# A helical minibinder against a Hyphomicrobiales response regulator

A tryptophan, set in a loop just after two prolines, is the most distinctive residue of this site on a response regulator from Hyphomicrobiales. Beside it runs a helix with both nonpolar and acidic side chains.

Target sequence: MKRILVVEDEPLIAMEVESILEDGGHVVVGVARDADAAFAMAEREKPDAATMDIDLARKTSGLDAAERLYRRLGVRSVFVSSRIDARVIAAAADFEPLGFVSKPPWKTELLAALRKLE

Starting binder, 91 residues: MSIEEQYMVRLEKVAREEVAELKREAREAGAEPPSERAIEAFEEDAVRNALILFRRLWARKGGDWGGYPEAAREVEEHLRRIIRKYFAQPN

The two are predicted to dock like this:
Amino acid sequence: MKRILVVEDEPLIAMEVESILEDGGHVVVGVARDADAAFAMAEREKPDAATMDIDLARKTSGLDAAERLYRRLGVRSVFVSSRIDARVIAAAADFEPLGFVSKPPWKTELLAALRKLE
Amino acid sequence: MSIEEQYMVRLEKVAREEVAELKREAREAGAEPPSERAIEAFEEDAVRNALILFRRLWARKGGDWGGYPEAAREVEEHLRRIIRKYFAQPN
Repeated sequence: MKRILVVEDEPLIAMEVESILEDGGHVVVGVARDADAAFAMAEREKPDAATMDIDLARKTSGLDAAERLYRRLGVRSVFVSSRIDARVIAAAADFEPLGFVSKPPWKTELLAALRKLE
Repeated sequence: MSIEEQYMVRLEKVAREEVAELKREAREAGAEPPSERAIEAFEEDAVRNALILFRRLWARKGGDWGGYPEAAREVEEHLRRIIRKYFAQPN
């Protein structure tokens, strides 16, 4: 069981991610819609990891949010993206990514990525 | 509770919040209330996305696929009903 922060601005996607994580026996400590909310929640809740939508709709970069979480708080992310290509992977490489999964994520992909915390 | 009932409970909360946010954004921008055309566009988009995610939930929970069409119809009808309900409410 791990404590997970969900960073996602699309409510139905966030709901799906929460459902998958709960089905996997994890606890969702919060759902943040942007980088500032994600950082504040992570600072308070001290999650084990985050799921991070790279394309936050409010013109906030999920990669910038993940970098803050990693460098400031040591929180690693599973990146959620509608498009997983070499550019995305390279951009996240320095943040110790737990993995990259499609959007919306499949349960097996998301939970497999989180197993790296074991 | 059934798979669709559990989903509809979560979906109602999300839909209510989304409709309220859309109405707030329109008021803050000084715009008229959303037109019937705008409401219909919002509704169709929400239904499409919710059903895509419902099918994934059904599969994940091991639902009986013979019952899926009926369950999906219930979700769609429920979502359309709550969207129209919340757009019709005064602020």

All structures were computed, and each outcome reflects how a prediction model rated the interface rather than any measurement.

At the start, the binder's first helix lay against target P11, L12, M15 and E22. Its second helix ran from target L12 toward D23 and the loop holding W106.

## Trial 1: E to I at position 21, R to Y at 56 and 60, K to H at 61

The predicted effect of these four substitutions was negative. Binder R56, R60 and K61 had formed salt bridges with target E16 or D23, while binder E21 only grazed target R58. The variant could not be placed reliably. Lost positive charge was a plausible cause, though no single substitution could be blamed.

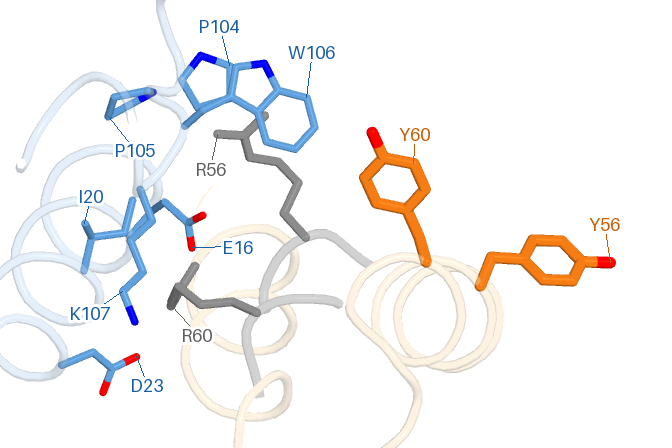
R to Y at positions 56 and 60, overlaid on the earlier pose near target E16, D23 and W106, with old side chains gray, new ones orange and target residues blue. The close-ups each come from a single predicted structure, whose polar contacts are dashed; a bond that most other predictions lack is treated as absent in the text.

## Trial 2: R to Y at position 56

On its own, this substitution also had a negative predicted effect. The arginine had paired with target E16, hydrogen-bonded to the backbone of P104 and P105, and rested against P104 and W106. Tyrosine lacks its charge and multiple hydrogen-bond donors, which may explain why no dependable pose emerged. The starting design remained the current lead.

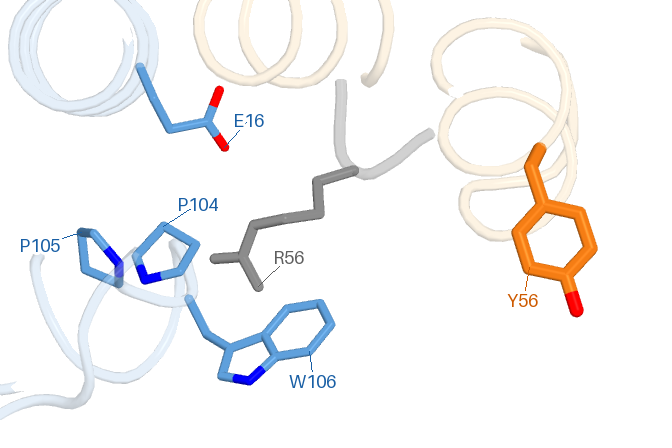
R to Y at position 56, overlaid on the earlier pose beside target E16, P104, P105 and W106.

## Trial 3: A to F at position 46

The predicted effect was strongly positive, and the variant became the current lead. On the second helix, alanine had scarcely reached target L12, whereas phenylalanine packed against it. Binder L11 also gained contact with target M15. Better nonpolar coverage apparently outweighed the loss of R56's hydrogen bonds to the loop and of binder L53's contact with P104.

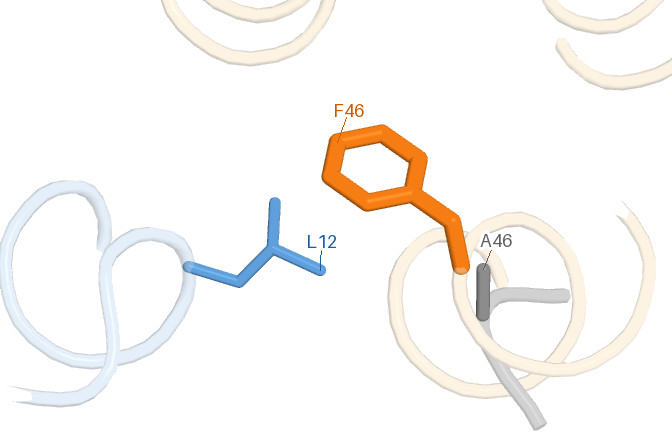
A to F at position 46, with target L12.

## Trial 4: A to L at position 50

Leucine here had a strongly negative predicted effect and was rejected. The alanine, one turn beyond binder F46, had only brushed target L12, and its replacement left no reliable pose. A light contact need not mean spare room, and leucine may have been too bulky.

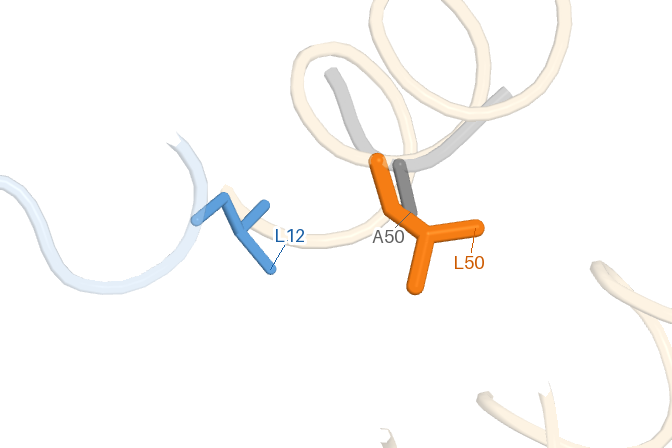
A to L at position 50, with target L12.

## Trial 5: L to A at position 53

Shortening this second-helix residue was negative in the prediction, so leucine stayed. It had touched target L12, I13 and E16, but alanine reached only E16, and binder L11 lost target M15. The longer side chain probably served to cover the nonpolar patch.

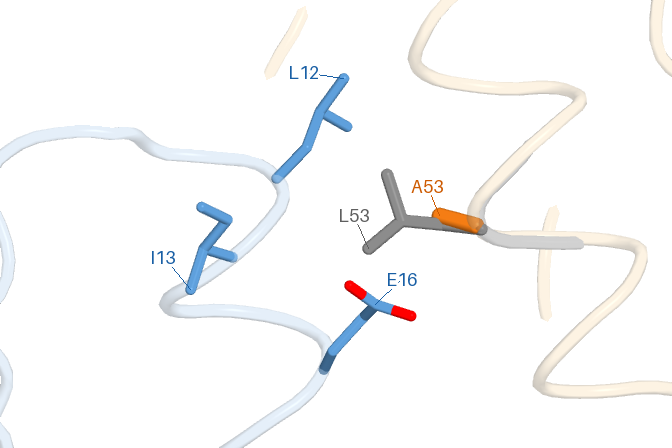
L to A at position 53, with target L12, I13 and E16.

## Trial 6: H to F at position 78

The predicted effect was neutral, and the current lead stood. Neither side chain at this third-helix position made steady contact with the target. Elsewhere, binder R56 regained its hydrogen bond to target P105 and binder L53 lost target I13.

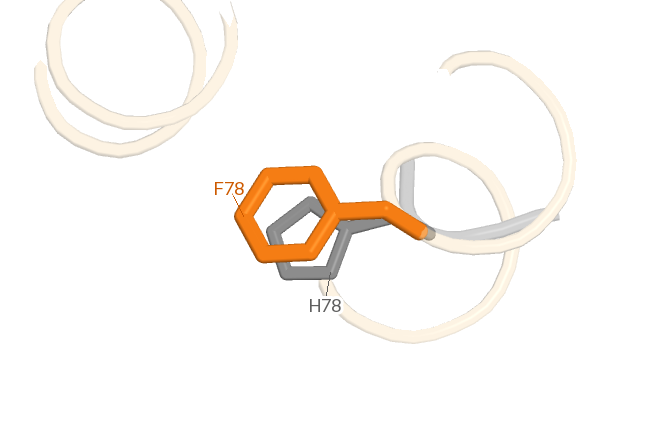
H to F at position 78, with no target residue near enough to draw.

## Trial 7: L to Y at position 57

Tyrosine brought a large positive predicted effect and was carried forward. Like leucine, it only grazed target S19, so its own contact did not explain the gain. Nearby on the second helix, R56 hydrogen-bonded again to the backbone of target P104 and P105, and L53 returned to P104. Tyrosine may have helped seat the helix against the loop.

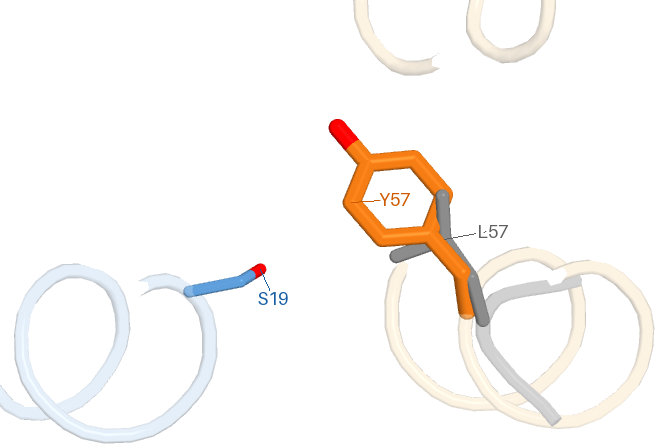
L to Y at position 57, with target S19.

## Trial 8: E to F at position 17, E to M at 18, A to S at 20, F to L at 87

Together these had a positive predicted effect, and all four entered the current lead. On the first helix, F17 packed against target P11 and R33, where glutamate had made no steady contact. Binder M18 stayed on P11 but gave up glutamate's salt bridge to R33, and binder V14 gained target L12. Positions 20 and 87 remained outside the interface. A less polar surface around P11 may have helped, but the contributions could not be separated.

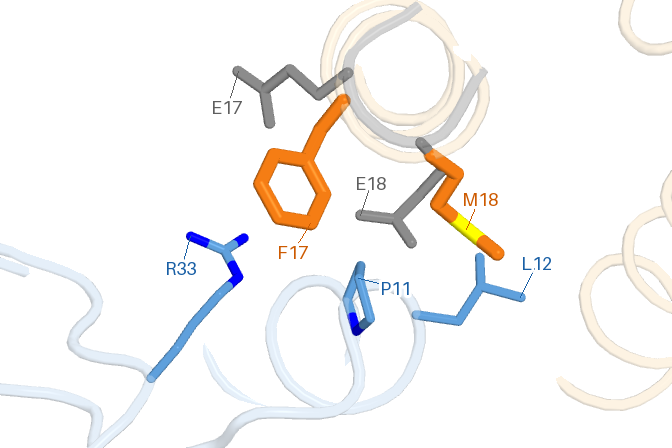
E to F at position 17 and E to M at 18, with target P11, L12 and R33.

## Trial 9: F to L at position 17

This substitution was neutral in the prediction, and F17 stayed. Leucine kept target P11 but lost R33, which paired with binder E21 instead. Binder R24 approached the like-charged target R58, and R56 lost its hydrogen bond to P104. An aromatic ring seemed optional here.

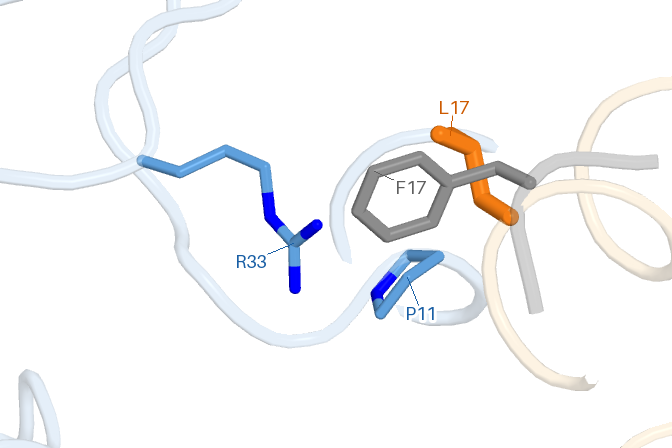
F to L at position 17, with target P11 and R33.

## Trial 10: L to M at position 11

Though chemically modest, the swap had a sharply negative predicted effect and was dropped. Leucine on the binder's first helix had packed against target M15, while methionine contacted L12 instead. Binder A50 lost L12, L53 lost P104, and R56 lost its hydrogen bond to P104. The longer, unbranched chain may have displaced the second helix.

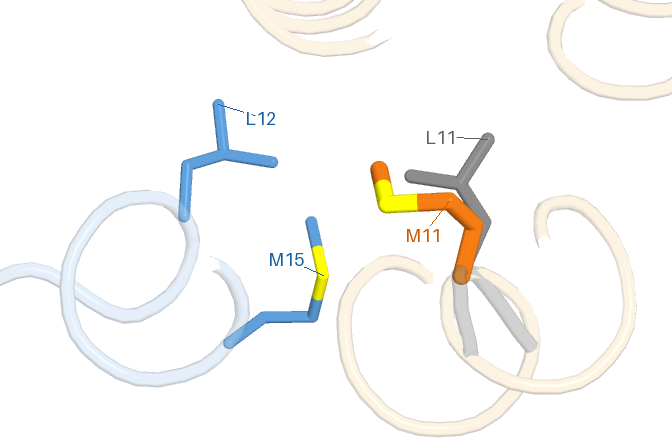
L to M at position 11, with target L12 and M15.

## Trial 11: A to P at position 50

The predicted effect was strongly negative, so alanine remained. By now it packed against target L12, as did proline. However, binder L53 lost target P104, and R56 left W106 while packing against E16. Proline lacks a backbone NH and probably distorted the helix carrying these residues.

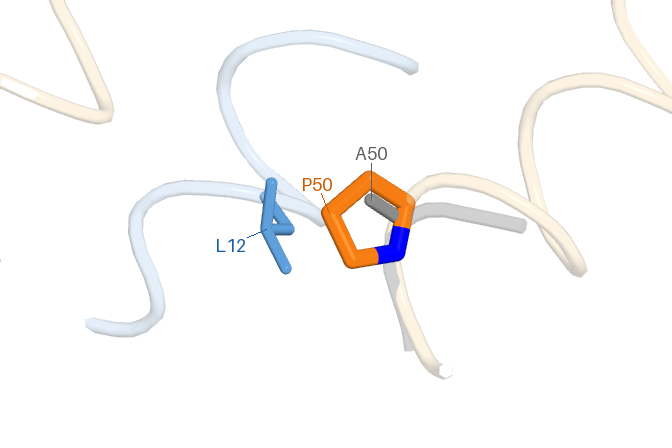
A to P at position 50, with target L12.

## Trial 12: M to L at position 18

The prediction registered a neutral effect, leaving the current lead unchanged. Both side chains packed against target P11, suggesting that either nonpolar shape sufficed.

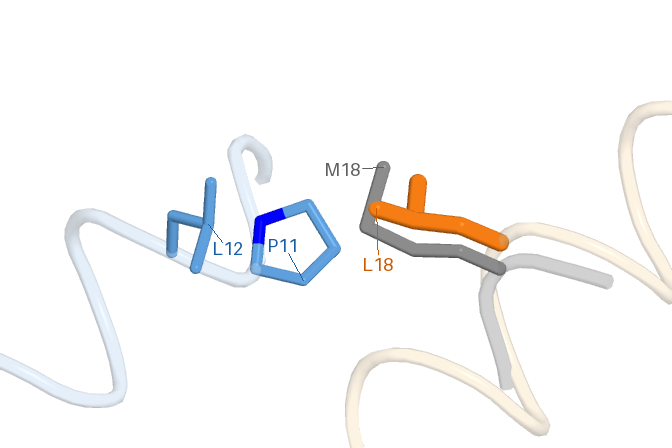
M to L at position 18, with target P11 and L12.

## Trial 13: L to E at position 11, F to Y at 17, A to R at 50, R to K at 60

This set was strongly negative in the prediction and was discarded. No trustworthy pose remained. Charges had replaced binder L11 and A50, which faced nonpolar target M15 and L12. Tyrosine added a hydroxyl to the ring beside target P11 and R33, and lysine kept R60's charge with fewer hydrogen-bond donors. Burying charge was a plausible but untested cause.

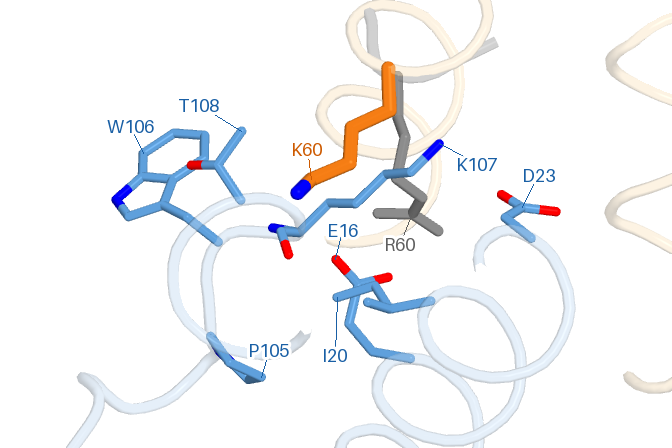
R to K at position 60, overlaid on the earlier pose near target E16, I20, D23 and K107.

## Trial 14: R to K at position 10

The predicted effect was neutral, and arginine stayed. Lysine preserved this first-helix position's salt bridge to target E22 and its packing on M15, losing only S19. A long, positive side chain appeared to be enough.

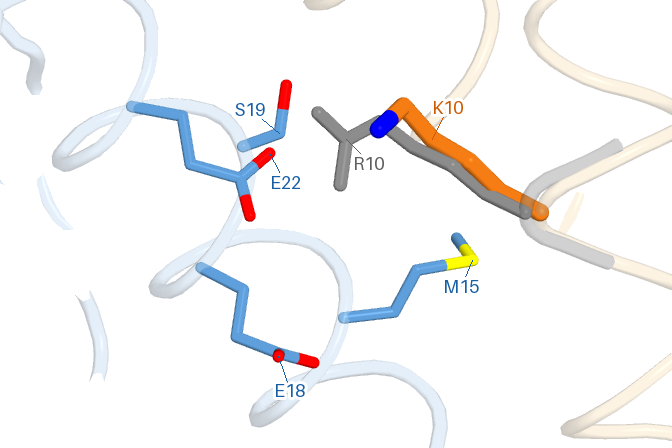
R to K at position 10, with target M15, S19 and E22.

## Trial 15: R to K at position 56, Y to L at 57, R to P at 60, K to M at 61

A large negative predicted effect ruled out this combination. The model could not place the binder with confidence. The substitutions replaced the arginine bound to the target loop, removed the tyrosine now resting on target S19, and eliminated the charges facing D23. They also put proline into a helix, so several causes were possible.

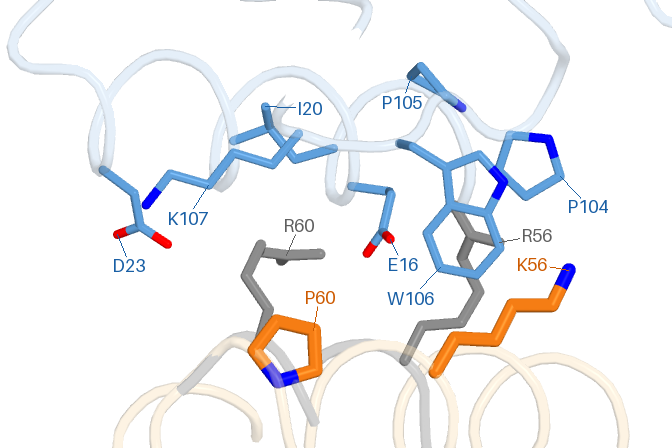
R to K at position 56 and R to P at 60, overlaid on the earlier pose near target E16, D23 and W106.

## Trial 16: R to E at position 60

Reversing this charge had a strongly negative predicted effect, and the variant was not kept. Arginine had bridged target E16 and D23, hydrogen-bonded to S19, and packed against I20 and K107. Glutamate instead sat near the like-charged E16. It touched W106 and K107 and hydrogen-bonded to the K107 backbone, which apparently could not offset the repulsion and lost salt bridges.

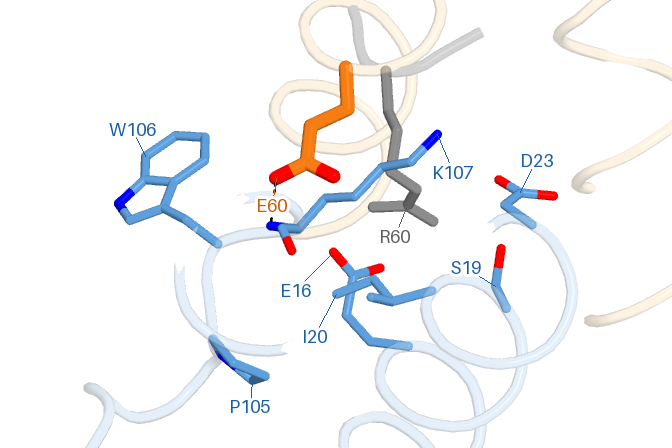
R to E at position 60, with target E16, S19, I20, D23, W106 and K107.

## The resulting design

The best design came from trial 8, combining its four substitutions with A to F at position 46 and L to Y at 57. Its predicted interface was confident and rated far above the start.

Final binder: MSIEEQYMVRLEKVARFMVSELKREAREAGAEPPSERAIEAFEEDFVRNALILFRRYWARKGGDWGGYPEAAREVEEHLRRIIRKYLAQPN

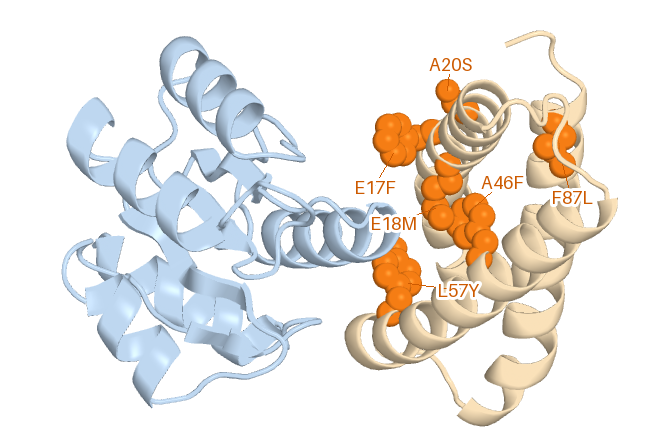
The whole final complex, with the target pale blue, the binder pale orange and side chains that differ from the start as orange spheres.

## What the predictions favored

The predictions favored nonpolar cover over target P11, L12 and M15. That meant F at binder position 46 and L at 11 and 53, with Y7 and V14 contributing contacts that were never varied. Position 50 did best as small, helix-friendly alanine. At the P11 edge, F or L served at 17 and M or L at 18.

Against the target's acidic residues, the predictions favored positive charge: R56 between E16 and the P104 to W106 loop, R60 across E16 and D23, and R or K at 10 facing E22. Binder K61 also paired with D23 but was never tested alone. Tyrosine was preferred to leucine at 57, beside target S19.

The substitutions to avoid were leucine or proline at 50, methionine at 11, alanine at 53, tyrosine at 56 and a negative charge at 60.